# Designing a minibinder for a Halosimplex DUF2795 protein

The target was a DUF2795 domain-containing protein from Halosimplex, possibly just one domain of it, and the binder was a helical protein of 93 residues.

Target: MELELAELGEYLEQFDYPTERDELAAACGGVELRLAEGERNLGDLLAGAHTDRFDSADDAYTAVQNDLPREAVGEPYQSEGEGD

Starting design: HINLYLFAYRILQENPNEEKQEELIEEIIDVMEEEVAKMDLEYIEENVFEMNRRIDEMKANGVDPEQVKRMQRVSRELFLFYEEELAKRLRQQ

Modelled complex:
């Protein structure tokens, strides 16, 4: 099953919360999330969360955000264009 | 350039009327869309990371769960704007 990033929020709303991280990750193991850089397995992203449970769909979404790569952008700080 | 976390957080905190929160969120999202269109991709990314980190701090500090949820919604929309811009740049390579 493939899922667009714009659909992820509504998709996560279908589950009952609170839920254990590993339970949600297993339930989402068949879902591929379409991103600018390619596809990522939603179950793997959820399993990578720093917490062991999610209290809401919003919490689960945030965990996915934290795991996504940032390959197209350089270092977080650049000196260019910061002058007054 | 605008700090999107401070912009959103300040508006929601300064207007505690629960009945107005949804309308304010929609307005915040509209402004973010306009501002993101003007920003370098790296600066958009910095705002995405900062917003998500600040929301985690709100949760850790015991901020009202409804306000945390509202800020999480704002963060989600900002992330969608970021991914859209990233896709555009990758297509141009």
């Amino acid at each position: 099953m493939e899922l667009e990033l714009a659909e992820l929020g509504e998709y996560l709303e279908q589950f009952d919360y609170p839920t254990e991280r590993d339970e949600l990750a297993a339930a989402c193991g068949g879902v591929e999330l379409r991103l600018a850089e390619g596809e990522r397995n939603l179950g793997d992203l959820l399993a990578g969360a720093h917490t062991d449970r999610f209290d809401s769909a919003d919490d689960a979404y945030t965990a996915v955000q934290n795991d996504l790569p940032r390959e197209a952008v350089g270092e977080p700080y650049q000196s260019e264009g910061e002058g007054d | 350039h605008i700090n999107l976390y401070l912009f959103a957080y300040r508006i929601l905190q300064e207007n505690p009327n629960e009945e107005k929160q949804e309308e304010l969120i929609e307005e915040i999202i509209d402004v973010m869309e306009e501002e993101v269109a003007k920003m370098d991709l790296e600066y958009i990314e910095e705002n995405v990371f900062e917003m998500n980190r600040r929301i985690d701090e709100m949760k850790a500090n015991g901020v009202d769960p409804e306000q945390v949820k509202r800020m999480q919604r704002v963060s989600r929309e900002l992330f969608l704007f970021y991914e859209e811009e990233l896709a555009k740049r990758l297509r141009q390579q």

The starting design rested on its third and fourth helices. From helix 3, Glu45 and Phe49 met target Arg70, Asn52 met target Asn66, and Lys59 paired with target Asp59. Helix 4 ran from target Asp58, past Tyr61, Gln65 and Leu5, to the loop at Ala36 and Glu37.

All structures and binding effects described here were predicted by a model, not measured in a laboratory. Every substitution was in the binder, and each design was built on and compared with the best design so far.

## Glu42Met, Arg76Val and Ala87Tyr

Glu42 grazed target Glu75 and Tyr77, and Ala87 rested on target Ala36. Arg76 packed against target Gly9 and Tyr61 and formed a salt bridge with Asp58. Computed binding went down sharply, leaving no reliable pose. Valine cannot form that bridge, and tyrosine may have crowded the loop, but the effects could not be separated.

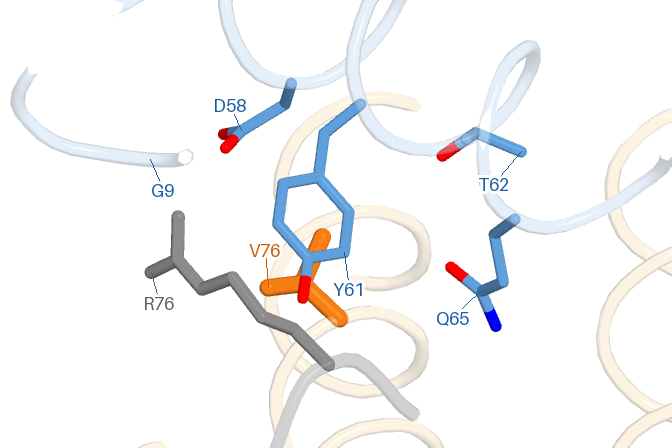
Arg76Val near target Asp58 and Tyr61, with the old side chain gray, the new one orange and target residues blue. Here and below, any dashes link polar atoms that lie close in one sampled model; a bond that most other predictions lack is treated as absent in the text.

## Leu41Lys, Glu42Asp and Glu45Arg

Leu41 had no steady contact, Glu42 only skimmed the target, and Glu45 was salt-bridged to target Arg70. Predicted affinity hardly moved. The pose shifted, and Arg45 merely brushed target Pro69 and Val73. New hydrogen bonds to target Thr62, Gln65 and Asn66 may have offset the lost bridge.

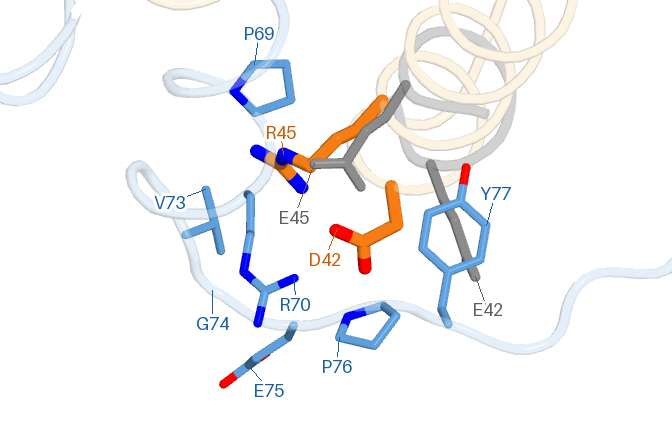
Glu45Arg and Glu42Asp near target Pro69, Arg70 and Val73.

## Glu45Gln, Phe49Met and Leu80Phe

Glu45 and Phe49 lay against target Arg70, and Leu80 against target Leu5 and Ala6. The modelled interface was about as good as before. Gln45 made only glancing contacts, Met49 moved to target Pro69, and Phe80 kept leucine's partners. Contact with Arg70 again seemed dispensable.

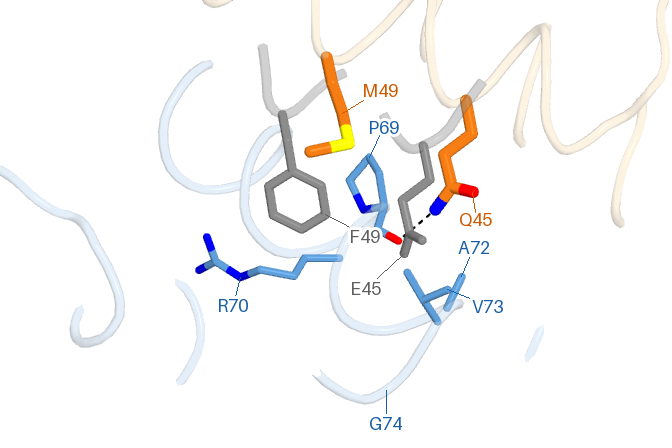
Glu45Gln and Phe49Met near target Pro69 and Arg70.

## Glu46Gln

Glu46 just reached target Pro76. Removing its charge left computed binding essentially unchanged. Gln46 held no steady contact, as suits a peripheral position, although binder Asp56 gained a hydrogen bond to target Asn66.

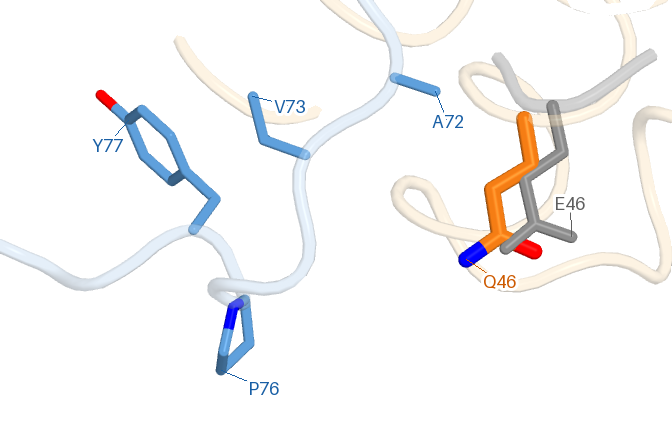
Glu46Gln near target Val73 and Pro76.

## Glu45Asp, Asn52Tyr and Ser75Gln

Glu45 paired with target Arg70, while Asn52 and Ser75 hydrogen-bonded to target Asn66 and Gln65, respectively. Together the substitutions were predicted to impair binding severely. No dependable pose emerged. Larger side chains at 52 and 75 may not have fitted where small polar ones had bonded.

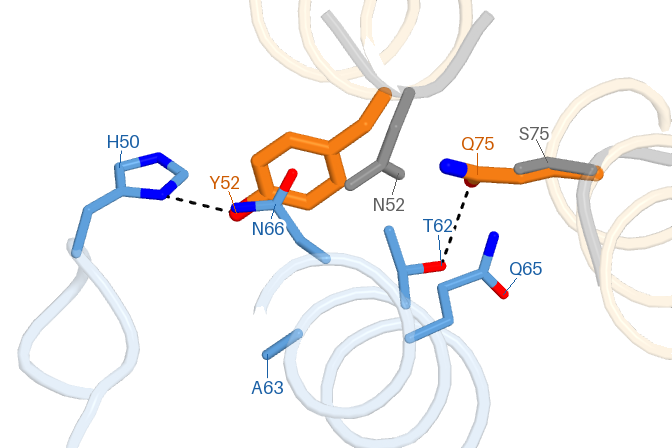
Asn52Tyr and Ser75Gln near target Thr62, Gln65 and Asn66.

## Glu45Asp, Lys59Thr and Phe79Asn

Glu45 and Lys59 formed salt bridges with target Arg70 and Asp59, and Phe79 packed on target Leu5, Gln65 and Leu68. Predicted affinity fell, and the binder could not be placed with confidence. Asparagine is a poor partner for leucines, though losing lysine's charge may also have mattered.

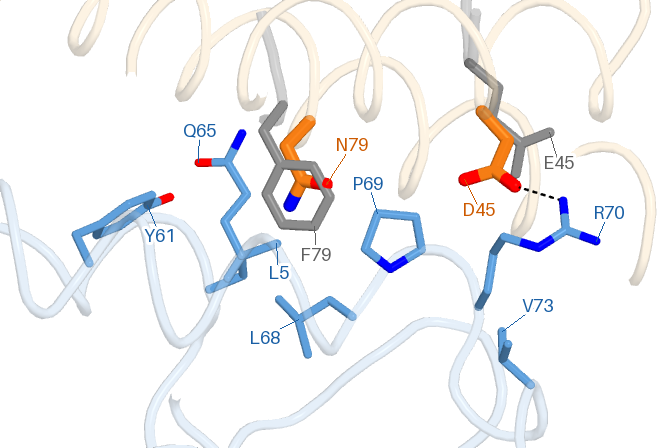
Phe79Asn and Glu45Asp near target Leu5, Leu68 and Arg70.

## Glu45Tyr

Here an aromatic ring replaced the glutamate paired with target Arg70. The substitution was expected neither to help nor to hurt. Tyr45 lay across target Pro69, Arg70 and Val73, apparently an even trade of charge pairing for packing.

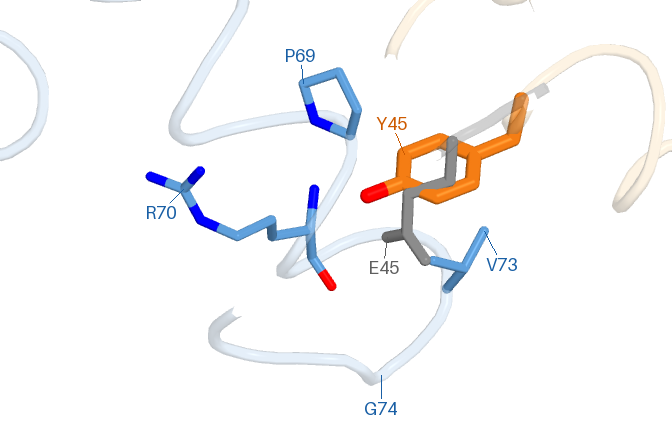
Glu45Tyr near target Pro69, Arg70 and Val73.

## Glu45Leu, Val48Ala and Lys69Arg

Glu45 bridged to target Arg70, while Val48 and Lys69 lightly touched target Gln65 and Asp58, respectively. Computed binding stayed level. In a shifted pose, Leu45 packed on target Pro69 and Val73, Ala48 lost contact and Arg69 stayed marginal. Nonpolar packing again seemed able to replace the bridge.

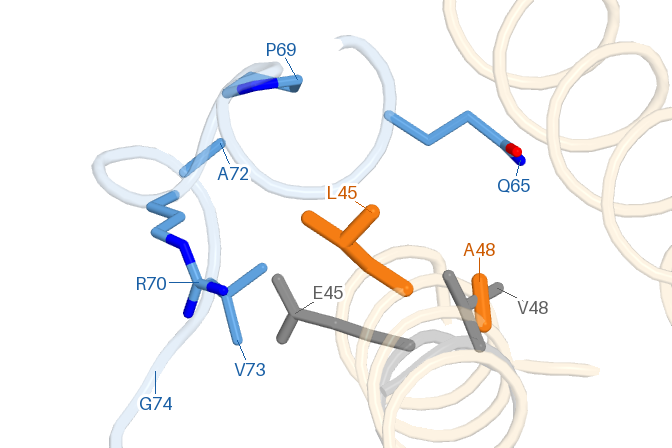
Glu45Leu and Val48Ala near target Gln65, Pro69 and Val73.

## Gln72His

Gln72 packed on target Asp58 and hydrogen-bonded to target Asp59. With histidine, predicted affinity rose, making this the best design so far. His72 kept the packing but bonded to target Thr62, against which binder Asn52 now also settled. The compact polar ring probably fitted this spot more closely than flexible glutamine.

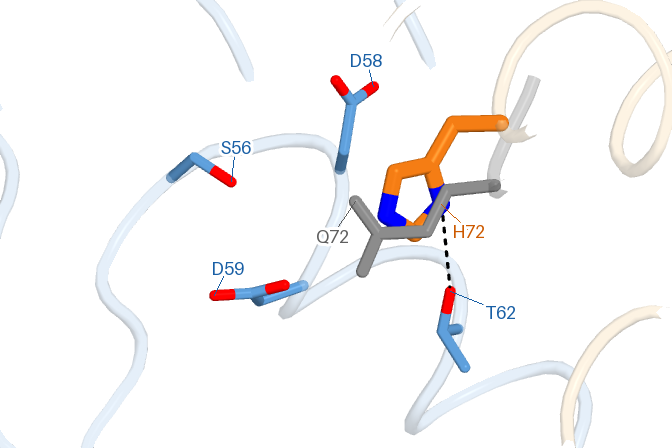
Gln72His near target Asp58, Asp59 and Thr62.

## Lys59Glu, Tyr82Val and Glu83Asp

Lys59 paired with target Asp59, and Tyr82 had no steady partner. Glu83 packed on target Leu5 and Leu35 and bonded to the Ala36 backbone. The modelled interface deteriorated. Asp83 kept those contacts, but Glu59 made none, the pose shifted, and His72 lost its hold. Repulsion between Glu59 and target Asp59 was a plausible cause.

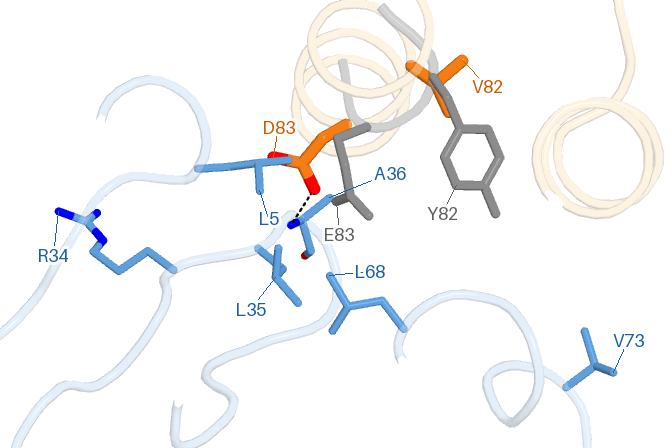
Glu83Asp and Tyr82Val near target Leu5, Leu35 and Ala36.

## His72Arg

His72 packed on target Asp58 and bonded to target Thr62. Arginine was predicted to impair binding. Arg72 only packed on Thr62, forming no salt bridge with the nearby aspartates, and binder Asn52 lost a hydrogen bond to target Gln65. Fit appeared to matter more here than positive charge.

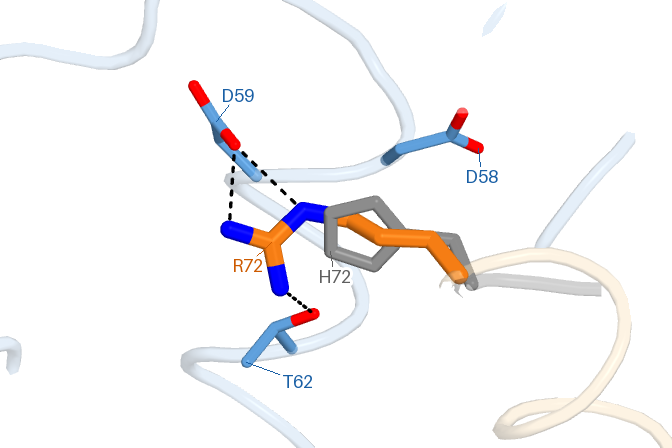
His72Arg near target Asp58, Asp59 and Thr62.

## Met32Leu, Phe49Tyr and Leu86Lys

Met32 had no steady contact, Phe49 now grazed target Gln65 and Asn66, and Leu86 lay on target Ala36 and Glu37. Computed binding went down. Yet Tyr49 bonded to the target's Gln65 backbone and packed on Arg70, and Lys86 gained a salt bridge to Glu37. The loss of a hydrogen bond from binder Ser75 to Gln65 may have outweighed these additions.

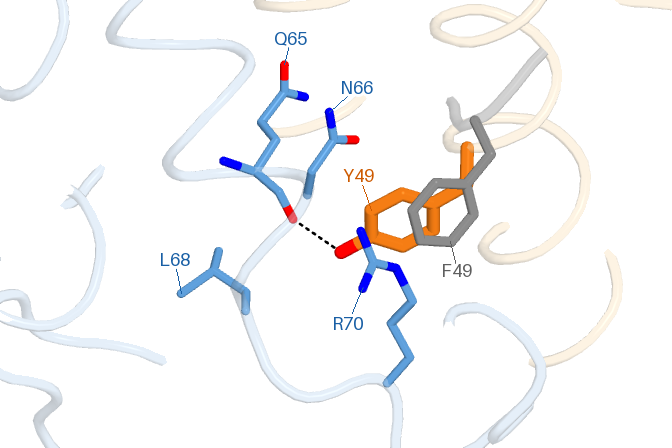
Phe49Tyr near target Gln65, Asn66 and Arg70.

## Ser75His, Arg76Ile and Leu86Thr

Ser75 bonded to target Gln65, Arg76 engaged target Asp58 and Tyr61, and Leu86 covered target Ala36 and Glu37. Predicted affinity fell steeply, with no trustworthy pose. Enlarging Ser75 and removing Arg76 had each featured in an earlier large loss, making both suspects, though neither was tested alone.

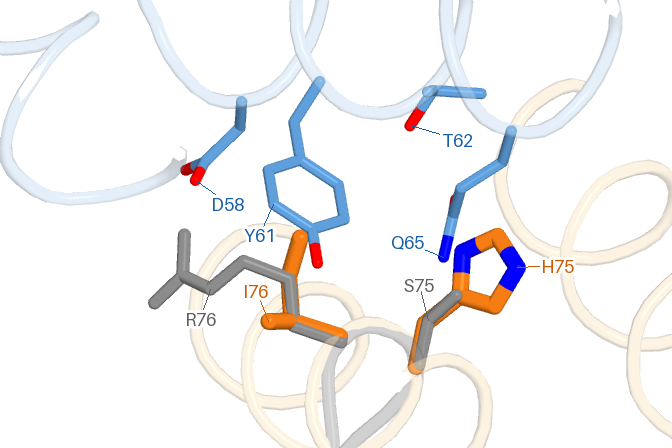
Arg76Ile and Ser75His, laid onto the earlier design's pose, near target Asp58, Tyr61 and Gln65.

## Phe49Leu

Phe49 made only faint contact with target Gln65 and Asn66. The modelled interface held steady. Leu49 brushed Asn66, suggesting that the ring had added little. Elsewhere, binder Lys69 gained a salt bridge to target Asp58, while His72 lost its bond to target Thr62.

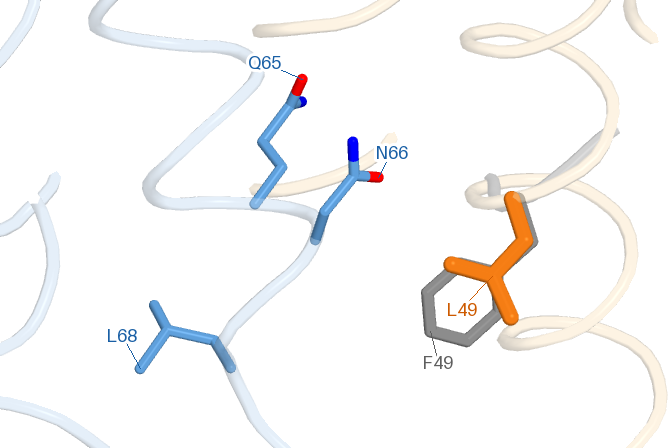
Phe49Leu near target Gln65 and Asn66.

## Glu45Tyr, Tyr82Arg and Glu83Asp

By now Glu45 only skimmed target Val73. Tyr82 had no steady contact, and Glu83 met target Leu5, Leu35 and the Ala36 backbone. The combination was predicted to improve binding and became the best design so far. Tyr45 and binder Phe49 packed on target Pro69, Asp83 kept its contacts and added packing on Ala36, and Arg82 found no partner. Closer packing may have helped, as might added positive charge near an acidic target, but no single substitution could be credited.

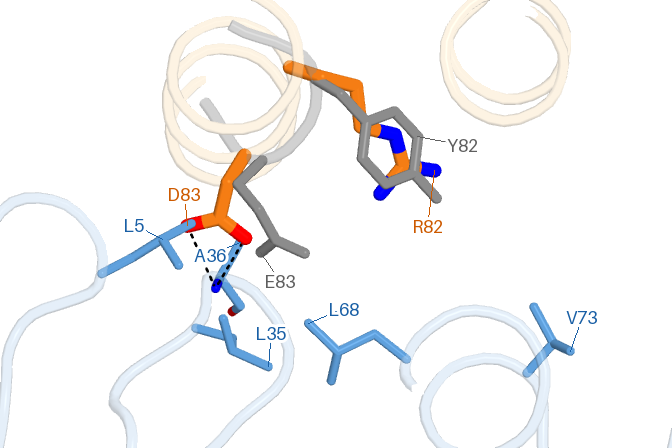
Glu83Asp and Tyr82Arg near target Leu5, Leu35 and Ala36.

## His72Pro

His72 still rested on target Asp58. Proline was expected to hurt badly, and no convincing pose remained. Lacking a backbone amide hydrogen, proline probably distorted helix 4, which carried much of the interface.

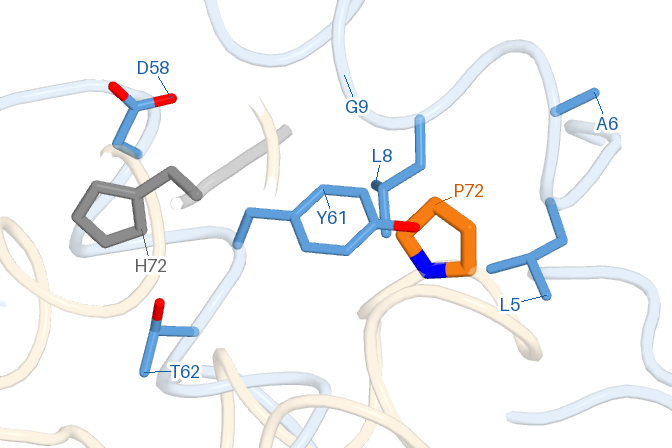
His72Pro, laid onto the earlier design's pose, near target Asp58, Tyr61 and Thr62.

## Tyr5Ser, Phe49Leu and Leu80Glu

Binder Tyr5 had no steady contact, Phe49 packed on target Asn66 and Pro69, and Leu80 on target Leu5 and Ala6. Computed binding went up, and all three substitutions were carried forward. Ser5 remained uninvolved, Leu49 kept Asn66, and Glu80 kept leucine's partners. Binder Tyr45 gained a hydrogen bond to the target's Gln65 backbone, and Phe79 reached target Tyr61. These adjustments may explain the gain, but which substitution drove it was unclear.

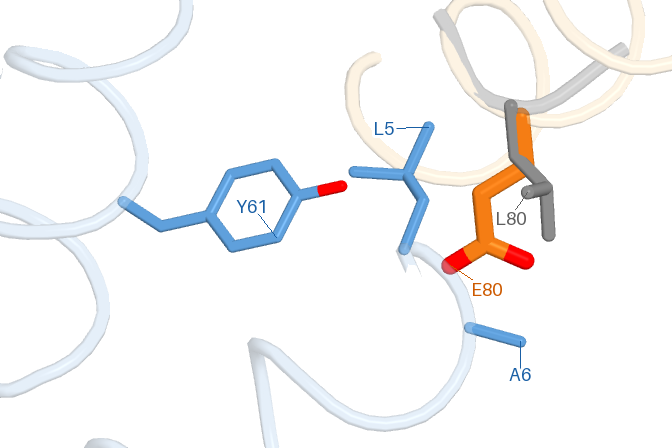
Leu80Glu near target Leu5, Ala6 and Tyr61.

## Asn52Leu, Phe79Leu and Asp83Asn

Asn52 packed on target Thr62 and bonded to Gln65 and Asn66. Phe79 contacted target Leu5, Tyr61, Gln65 and Leu68, and Asp83 held the target's Ala36 backbone. Predicted affinity fell dramatically, and no pose could be trusted. Leucine lacks both asparagine's polar groups and phenylalanine's broad face, so either could have been responsible, as could the lost charge at 83.

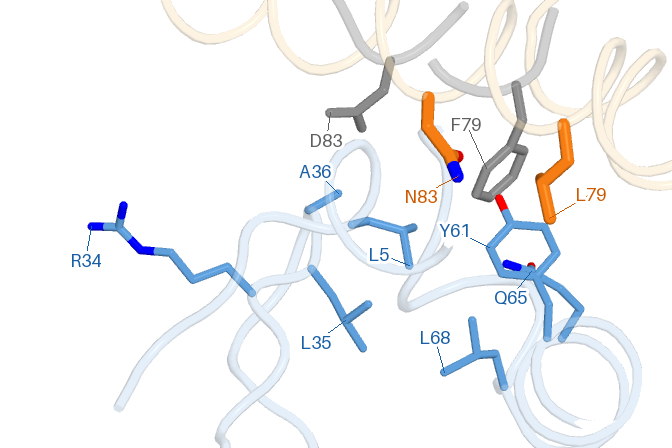
Phe79Leu and Asp83Asn near target Leu5, Ala36, Tyr61 and Leu68.

## Tyr45Phe, Val48Ser and Leu49Phe

Tyr45 bonded to the target's Gln65 backbone, Val48 packed on that same residue, and Leu49 on target Asn66. The modelled interface deteriorated greatly. The pose shifted, placing Phe45 along target Val73 to Pro76 and Phe49 on target Arg70 and Glu75. Ser48 made no steady contact, and Ser75 lost its backbone bond to Gln65. Giving up the grip around Gln65 was the likely cost.

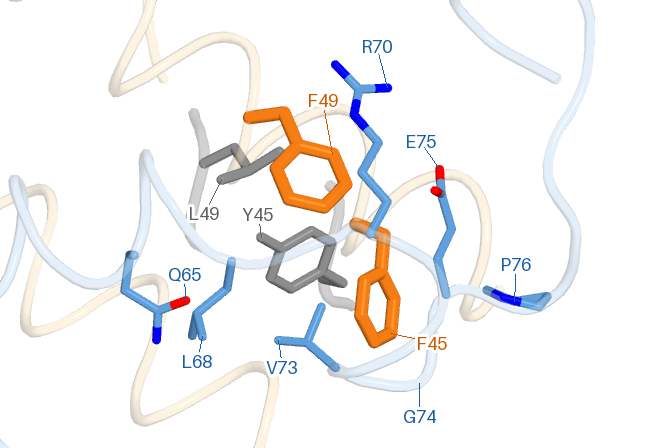
Tyr45Phe and Leu49Phe near target Gln65, Arg70, Val73 and Glu75.

## The best design and what this target wants

The best design overall carried Tyr5Ser, Glu45Tyr, Phe49Leu, Gln72His, Leu80Glu, Tyr82Arg and Glu83Asp. Its computed binding was far above that of the start, and its interface was confidently predicted.

Final design: HINLSLFAYRILQENPNEEKQEELIEEIIDVMEEEVAKMDLEYIYENVLEMNRRIDEMKANGVDPEQVKRMHRVSRELFEFRDEELAKRLRQQ

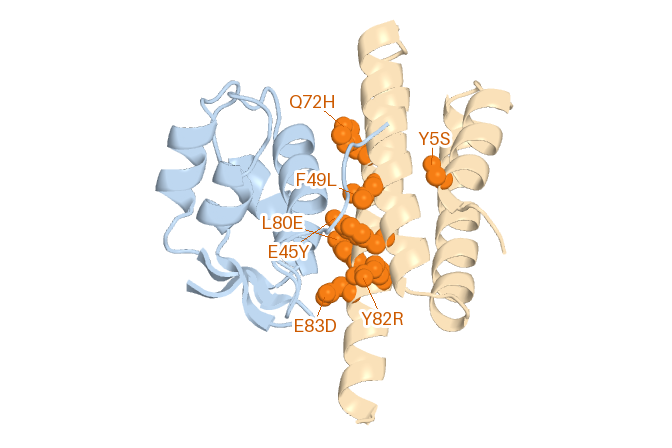
The final complex, with the target pale blue, the binder pale orange and side chains that differ from the start as orange spheres.

The predictions favored a binder gathered around target Gln65 and Asn66, with small polar Asn52 and Ser75 for hydrogen bonds, Val48 and Leu49 for packing, and Tyr45 reaching the target backbone. Beside them, aromatic Phe79 covered target Leu5, Tyr61 and Leu68. Target Asp58 and Asp59 suited positive Arg76 and Lys59, with compact His72 alongside. At the far end, Asp83 bonded to the backbone of target Ala36, and Leu86, Ala87 and Leu90 packed on that residue. Position 80 accepted varied side chains, and pairing with target Arg70 was unnecessary.

The predictions argued most directly against arginine or proline at 72. Less certainly, because these substitutions came in groups, they disfavored larger residues at 52 and 75, smaller ones at 79, loss of positive charge at 59 or 76, and new contacts gained at the expense of target Gln65.